Researcher: The target is the bacterial Fido domain-containing protein, or possibly one domain of it.

Target sequence: MTDEFIRRVHQDMFGGIWDWAGKYRTGSTNIGIDWHQIPEQIAQIVGDFEFWNSPQSKMDAVEIAARLQNRLTRVHPFKNGNGRHARLITDIFFHSQGHKLPQWPQLQMLPRGDIIRNQYVLAMRKADMEDYRDLIKFIEQWL

Starting binder, the first parent sequence: MTEKEEVAYMLKVFRRIFRLLKENGLGKEGVEFIKALIERDFKGLGVDVEKVFKEILKEVKNDE

Co-folded model of the target and the binder:
Amino acid sequence: MTDEFIRRVHQDMFGGIWDWAGKYRTGSTNIGIDWHQIPEQIAQIVGDFEFWNSPQSKMDAVEIAARLQNRLTRVHPFKNGNGRHARLITDIFFHSQGHKLPQWPQLQMLPRGDIIRNQYVLAMRKADMEDYRDLIKFIEQWL
Amino acid sequence: MTEKEEVAYMLKVFRRIFRLLKENGLGKEGVEFIKALIERDFKGLGVDVEKVFKEILKEVKNDE
């Protein structure tokens, strides 16, 4: 897990669609952090992941995945595609641990007010406040 | 976008991700990962997983 890897995955997912794929945004969006902080916050995520995934932490793979997915989404490092990007990063992580992959719902296709989309959004809001329990349950629901 | 167009785009994505994993020394793990993605994401689409997987491996090899 590196800064370059995070950017390359987005480029590989969306490079056929957007000429800015794989490049961190340089402007404000409705969600996400101040874009000036993106490089530092991504570096912090990389460092935190290395600790979470270390033998010393003993953190469960589903909790690591939840934290990783939430932290990437909270930063919102790209102009678009952040949700699908974070979920593919999670897939790569799960596979690296010998874990089966979640059968993700198509969150990007679900309308506002959909129960599954709302469940995910509410779980993410709690995770923003460092309560990952609902996000872990959401991920486990699709395992 | 049609189901066929979505499948074609997803195959391009999977090819690119496999190349990325191979570049990072994860070629063996990447083979199994791409197969798992195809099985999950093309479930119920009547797609021959082994045929699609072999096509991805061939295209990655040809791009070298």

Structures and outcomes alike are computed, not measured: a model scores each predicted interface, and the rankings come from those scores.

Trial 1 edits the binder's helix 2 at two positions, E29F/E32S. How does it rank?

Modeller: It ranks better than the parent sequence and becomes the new parent. E29 offers only a backbone hydrogen bond to the target's H95, while F29 lies against the target's I92, H95 and S96. E32 makes little contact with H95, and S32 hydrogen-bonds to it. A likely reason is that an aromatic ring suits this partly apolar patch better than a charged acid does. The two edits come together, so neither earns the credit alone.

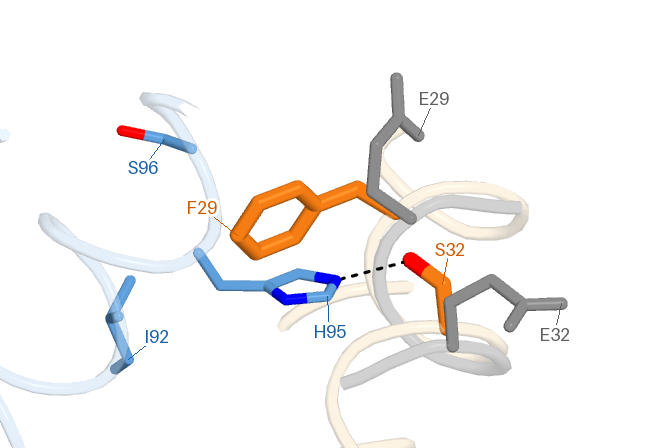
E29F/E32S beside the target's I92, H95 and S96, with the old side chains gray, the new ones orange and the target's residues blue. Only one of the repeated predictions is pictured each time, with dashes for its possible hydrogen bonds; a bond that most other predictions lack is treated as absent in the text.

Researcher: Trial 2 is R16N/F33Y, one edit in helix 1 and one in helix 2. What happens?

Modeller: It ranks far worse, so the parent sequence stays. In the parent, R16 hydrogen-bonds to the backbone of the target's D12 and rests against that residue. F33 sits among the target's L88, D91, I92, H95 and L101, and its own backbone hydrogen-bonds to H95. The variant's pose is too uncertain to read new contacts. Tyrosine's added hydroxyl may fit poorly in F33's largely apolar surroundings, but R16N changes too.

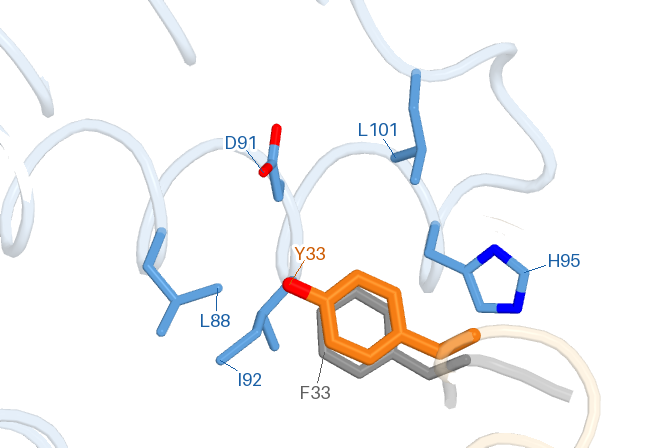
F33Y beside the target's L88, D91, I92, H95 and L101.

Researcher: Trial 3 pairs R16Q in helix 1 with A36M in helix 2. Better or worse?

Modeller: Worse, and the parent sequence is kept. Q16 holds both of R16's contacts with the target's D12. M36 still touches the target's L101, as A36 does, and adds H95, but neighbouring L37 loses its contact with L101. Perhaps the bulkier methionine disturbs the packing around it; the contacts alone don't settle the matter.

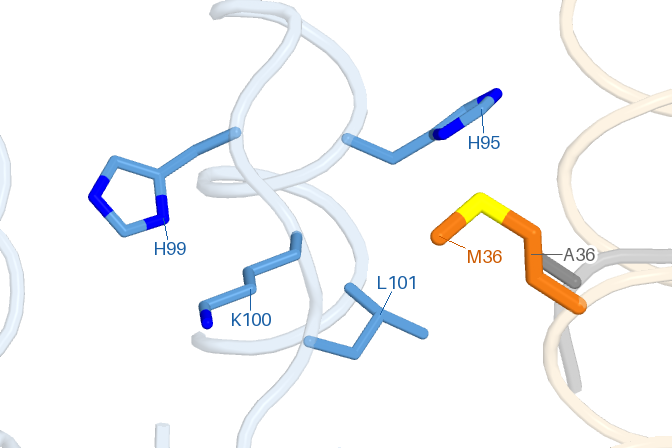
A36M beside the target's H95, H99, K100 and L101.

Researcher: In trial 4 the edits are Y9N, in helix 1, and S32G, in helix 2. Where does that land?

Modeller: This one ranks worse and is not carried forward. Y9 hydrogen-bonds to the backbone of the target's M13 and lies against G16 and I17; N9 keeps no lasting contact. S32's hydrogen bond to the target's H95 also goes, since glycine has no side chain to make it. Both losses plausibly contribute, in shares the trial can't separate.

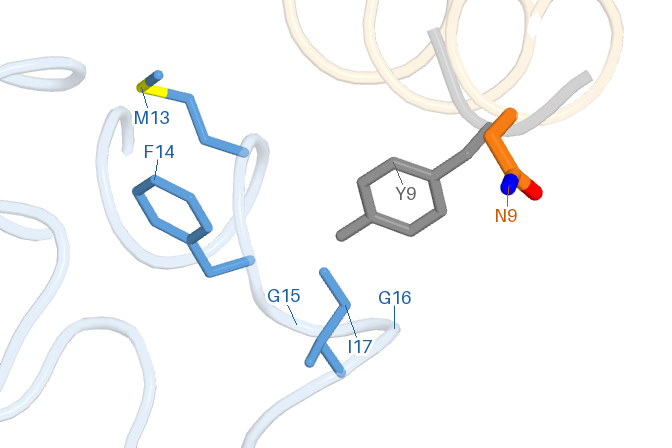
Y9N beside the target's M13, F14, G15, G16 and I17.

Researcher: Trial 5 makes three edits: L21F in helix 1, and A36I and R40V in helix 2. The result?

Modeller: Far worse, so the parent sequence stands. L21 rests on the target's F5, and A36 on L101. R40 does more: it forms a salt bridge with the target's D91, hydrogen-bonds to the backbone of P102, and lies along L101 and Q103. No trustworthy pose comes back for the variant. Valine has no charge with which to answer D91, which may be part of the cost.

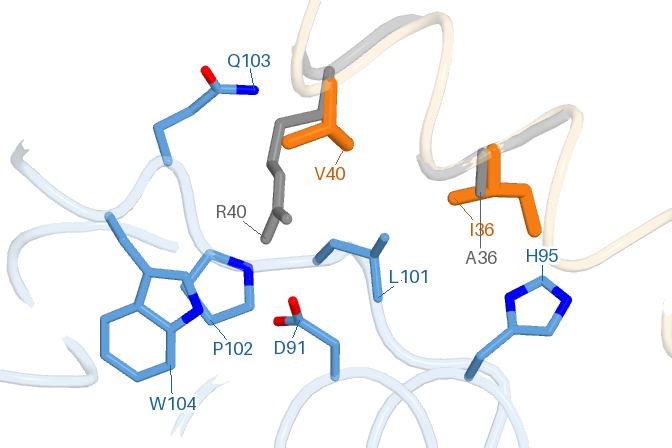
R40V and A36I, laid onto the earlier design's pose, beside the target's D91, H95, L101, P102, Q103 and W104.

Researcher: Trial 6 is L21N/R40G. How does the model rank it?

Modeller: Far worse than the parent sequence, which remains in place. L21's apolar contact with the target's F5 and R40's links to D91, L101, P102 and Q103 are both put at risk. The modelled complex is too unsure to show what replaces them. Glycine lacks any side chain to do R40's work, and asparagine is a polar partner for F5, so either edit could hurt.

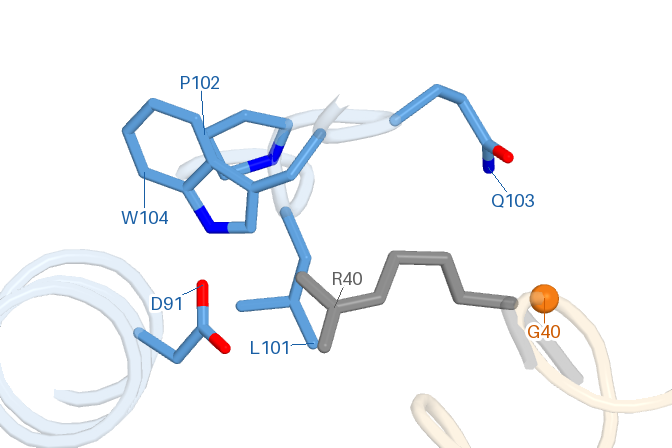
R40G, laid onto the earlier design's pose, beside the target's D91, L101, P102, Q103 and W104.

Researcher: Trial 7 stays within helix 2, with S32T/R40N. Does it move up or down?

Modeller: Down, and by a large margin; the parent sequence is unchanged. T32 keeps the hydrogen bond to the target's H95. N40 still hydrogen-bonds to the backbone of P102 and touches Q103, but it loses the salt bridge with D91 and the contact with L101. A36 and L37 also come away from L101. The lost charge pairing at position 40 is the likelier cause, though S32T isn't cleared.

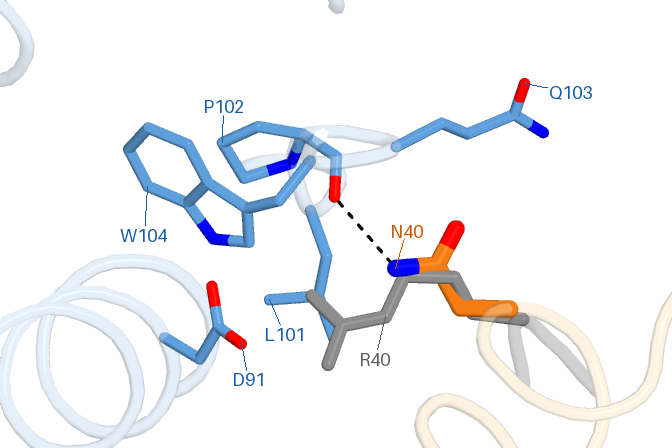
R40N beside the target's D91, L101, P102, Q103 and W104.

Researcher: Trial 8 combines E6D, in helix 1, with R40I. What does it do?

Modeller: It ranks far worse, and the parent sequence holds. E6 has no steady contact with the target, and E6D keeps the negative charge. R40I swaps a charged side chain for an apolar one beside the target's D91, so it is the stronger suspect. That remains an inference, because the prediction doesn't place this variant reliably.

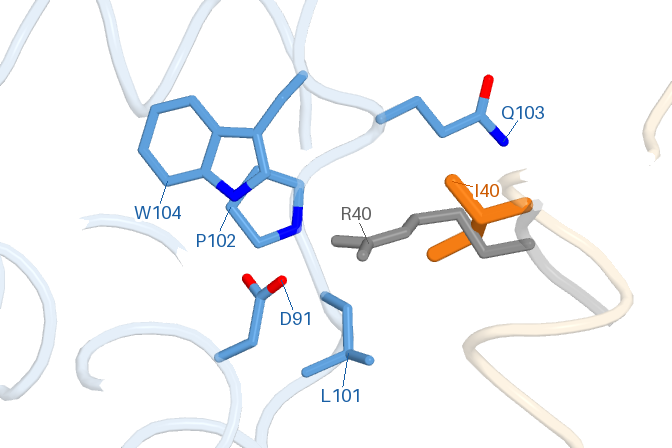
R40I beside the target's D91, L101, P102, Q103 and W104.

Researcher: For trial 9 the edits are E23I in helix 1, with F33K and R40Q in helix 2. The outcome?

Modeller: Again far worse, with nothing carried forward. The parent's E23 forms a salt bridge with the target's R8, and isoleucine can't. K33 brings a charge to F33's mostly apolar site, while Q40 is polar but can't pair its charge with D91 as R40 does. With three contact residues changed at once and no dependable pose, the damage can't be divided among them.

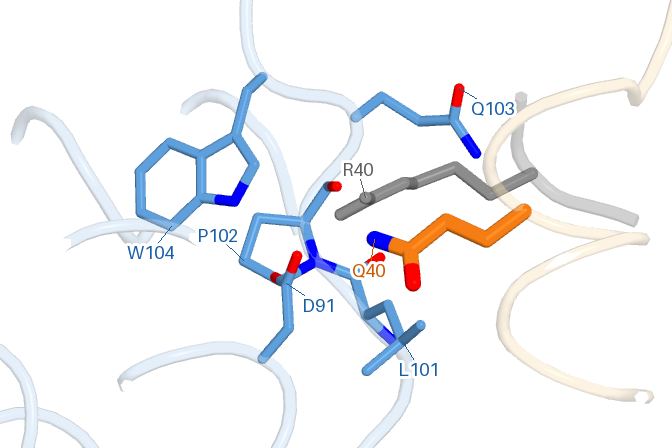
R40Q, laid onto the earlier design's pose, beside the target's D91, L101, P102, Q103 and W104.

Researcher: Trial 10 tests L20N/L21V/R40Q. Where does it rank?

Modeller: Far below the parent sequence, which is retained. L20 lies against the target's F5, R8 and V9, and L21 against F5. N20 puts a polar group in that apolar contact, V21 is smaller than leucine, and Q40 lacks arginine's charge. Any of these may matter, and the variant's uncertain pose doesn't say which.

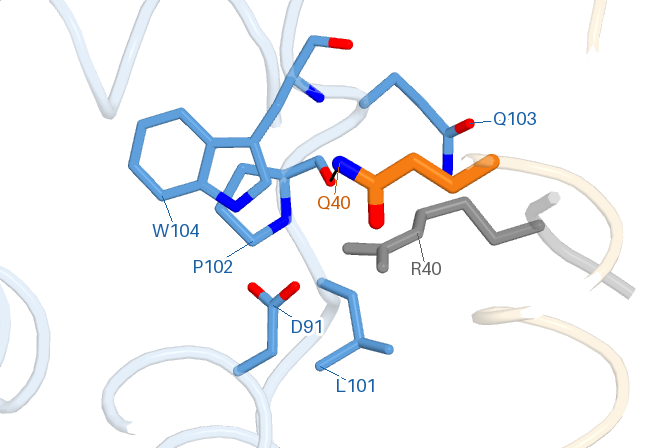
R40Q beside the target's D91, L101, P102, Q103 and W104.

Researcher: Trial 11 puts lysine at two positions, R16K/R40K. How does that compare?

Modeller: It ranks worse, and the parent sequence stays. K40 keeps the salt bridge with the target's D91 and the contacts with L101 and Q103, but drops the hydrogen bond to P102's backbone. K16 still touches D12 without hydrogen-bonding to its backbone. Y9 gains a hydrogen bond to the backbone of G16, and L37 leaves L101. Keeping the positive charge at position 40 may explain why the drop is smaller than in the trials that remove it.

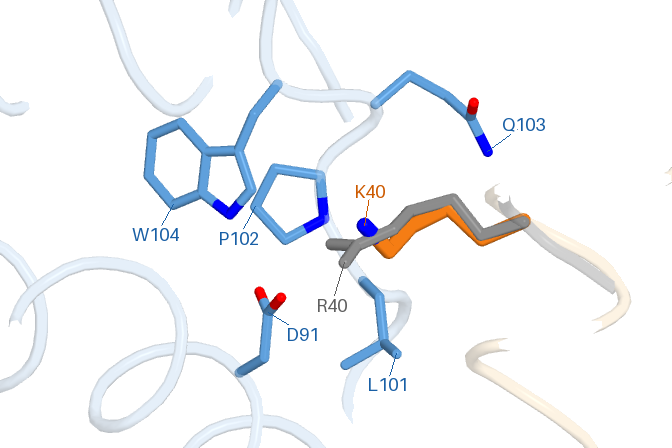
R40K beside the target's D91, L101, P102, Q103 and W104.

Researcher: Trial 12 is R16L/F33N. What is the verdict?

Modeller: Far worse; the parent sequence is kept. L16 can't make R16's side-chain hydrogen bond to the backbone of the target's D12. N33 replaces an aromatic ring with a small polar group among L88, I92 and L101. Both changes look unfavourable on polarity, but the pose is too doubtful to weigh one against the other.

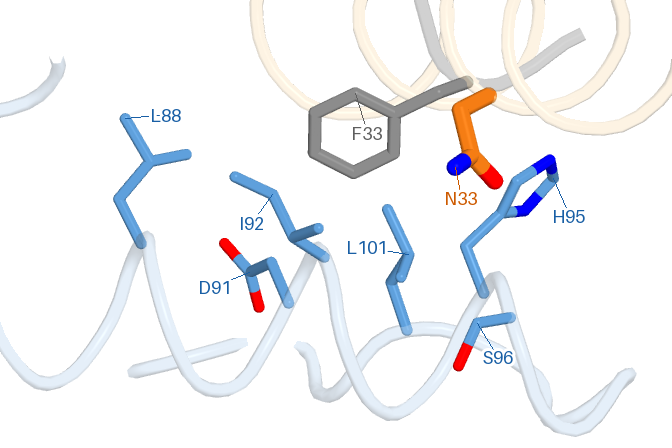
F33N, laid onto the earlier design's pose, beside the target's L88, D91, I92, H95, S96 and L101.

Researcher: Trial 13 moves to helix 3 with E55R/L57R. Does the ranking change?

Modeller: Yes, it ranks better, and both arginines enter the new parent sequence. Neither position has a steady contact with the target before or after the edits, so the contacts don't explain the gain. It belongs to the pair, with no way to split it.

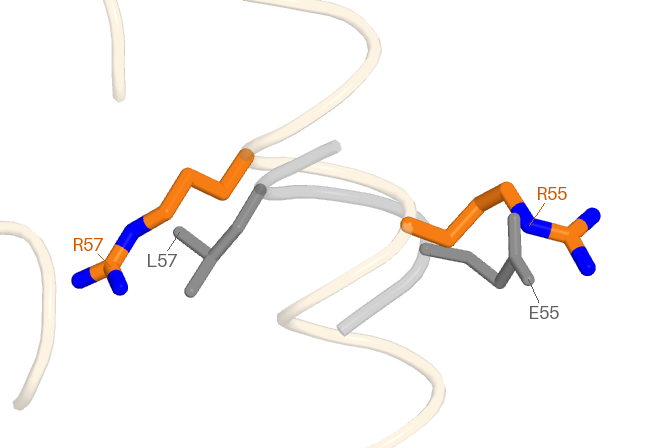
E55R/L57R in helix 3, with no target residue close enough to be drawn.

Researcher: Trial 14 is L20W/R40T on that new parent. What follows?

Modeller: A far worse ranking, so the parent sequence stays. W20 keeps the target's F5 and R8 but loses V9. T40 keeps only Q103, giving up the D91 salt bridge, the P102 hydrogen bond and L101. Nearby, I17 loses V9, L21 loses F5, and E23 loses its salt bridge with R8; K43's new contact with Q103 doesn't make up for this. The bulk of tryptophan and the missing charge at position 40 may both contribute.

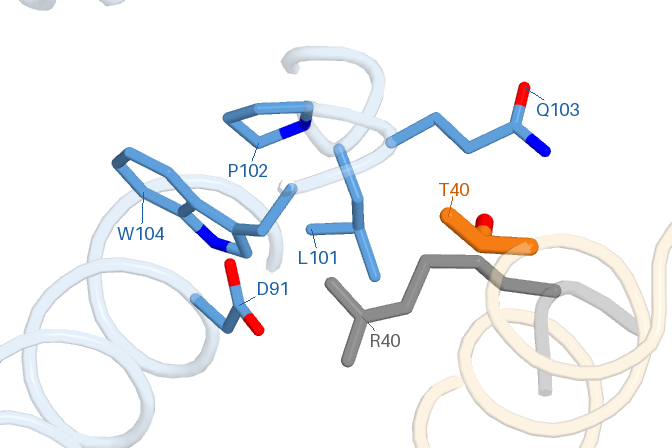
R40T beside the target's D91, L101, P102, Q103 and W104.

Researcher: Trial 15 makes three edits: V7I and R16N in helix 1, and F53V in helix 3. How does it fare?

Modeller: It ranks better, and all three edits join the parent sequence. N16 does what R16 did, hydrogen-bonding to the backbone of the target's D12 and resting against it. Positions 7 and 53 have no steady target contact in either version. The contacts therefore leave the gain unexplained. They do suggest that R16N was not the main problem when it came with F33Y in trial 2.

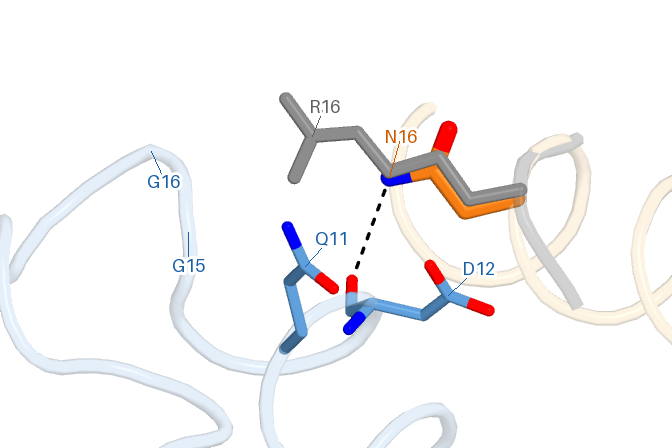
R16N beside the target's Q11, D12, G15 and G16.

Researcher: Trial 16 edits helix 2 three times, F29T/L37Y/R40N. What does the model say?

Modeller: It ranks far worse and is dropped. F29 covers the target's I92, H95 and S96, L37 touches L88, and R40 pairs with D91. T29 has no aromatic ring, Y37 adds a polar hydroxyl, and N40 has no charge. The variant can't be placed with confidence, so the blame stays shared.

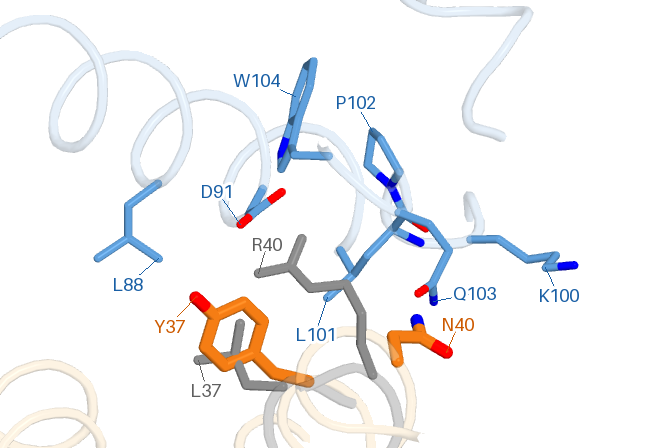
R40N and L37Y, laid onto the earlier design's pose, beside the target's L88, D91, K100, L101, P102, Q103 and W104.

Researcher: Trial 17 also makes three edits in helix 2, F29W/F33E/A36L. Up or down?

Modeller: Far down, leaving the parent sequence as it was. The whole pose shifts. W29 reaches L88, D91, I92, H95 and L101 and hydrogen-bonds to H95, and L36 adds Q103, yet E33 keeps only L101. In helix 1, N16 loses its hydrogen bond to D12's backbone, I17 loses V9 and D12, L21 moves onto I92 and H95, and R19 comes near the target's like-charged R8. An acid in F33's apolar site is a plausible cause, but the edits can't be separated.

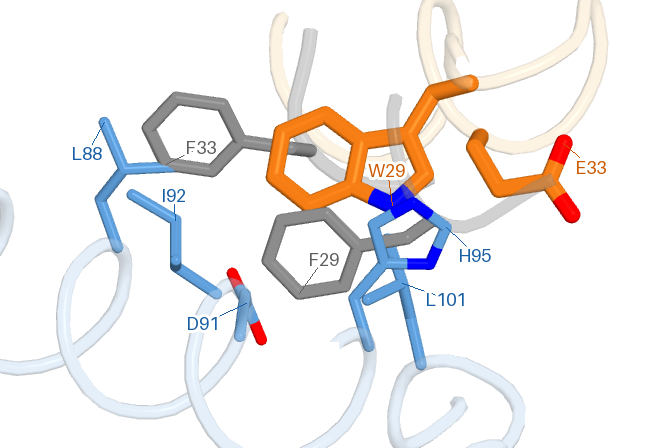
F29W/F33E beside the target's L88, D91, I92, H95 and L101, with the old binder laid onto the new pose.

Researcher: Trial 18 is S32N/R40I. Where does it come out?

Modeller: Far worse, and the parent sequence is unchanged. S32's hydrogen bond to the target's H95 and R40's contacts are both disturbed, and no firm pose shows what takes their place. Isoleucine can't form the salt bridge with D91, which probably matters, though S32N may add to the loss.

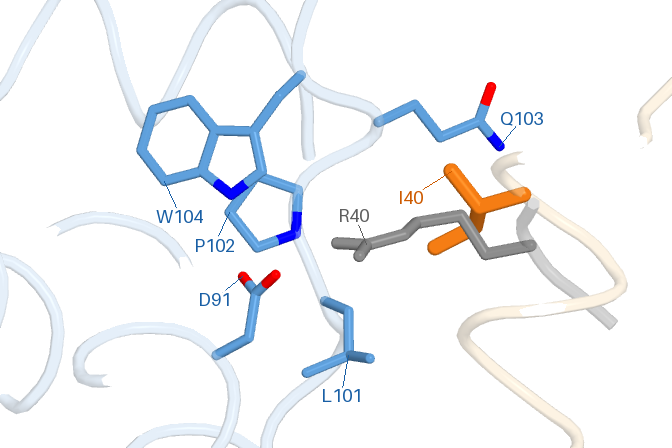
R40I beside the target's D91, L101, P102, Q103 and W104.

Researcher: Which sequence is best overall?

Modeller: The parent sequence set by trial 15, which ranks far better than the starting binder. It carries E29F/E32S, E55R/L57R and V7I/R16N/F53V.

Best sequence: MTEKEEIAYMLKVFRNIFRLLKENGLGKFGVSFIKALIERDFKGLGVDVEKVVKRIRKEVKNDE

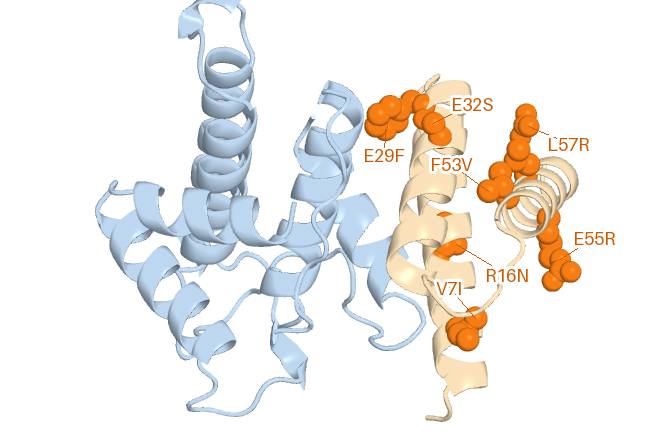
The whole final complex, with the target pale blue, the binder pale orange and the side chains that differ from the start shown as orange spheres.

Researcher: So what does this target want from a binder?

Modeller: The predictions favor two helices with distinct jobs. In helix 1, Y9 reaches the target's M13, G16 and I17, and V13 adds an apolar contact with M13. Position 16 needs a polar side chain that can hydrogen-bond to D12's backbone, as asparagine and arginine do. I17, L20 and L21 supply apolar contacts around F5, V9 and L88, and E23 supplies an acid for R8.

In helix 2, phenylalanine is favored at 29 and 33, against I92 and H95. Serine at 32 hydrogen-bonds to H95, small A36 meets L101, and L37 meets L88. R40 pairs with D91 and also holds P102, Q103 and L101.

What to avoid follows from the same map. Every replacement of R40 ranks worse, and lysine, which keeps the charge, falls less than the neutral ones. Polar or charged replacements at F33 all rank far worse, as do the changes tried at L20 and L21, and larger side chains at A36 also lose ground. Each of those edits came with others, so these are strong hints, not isolated effects. Positions away from the target deserve testing too: the edits in helix 3 accompany better rankings that the contacts don't explain.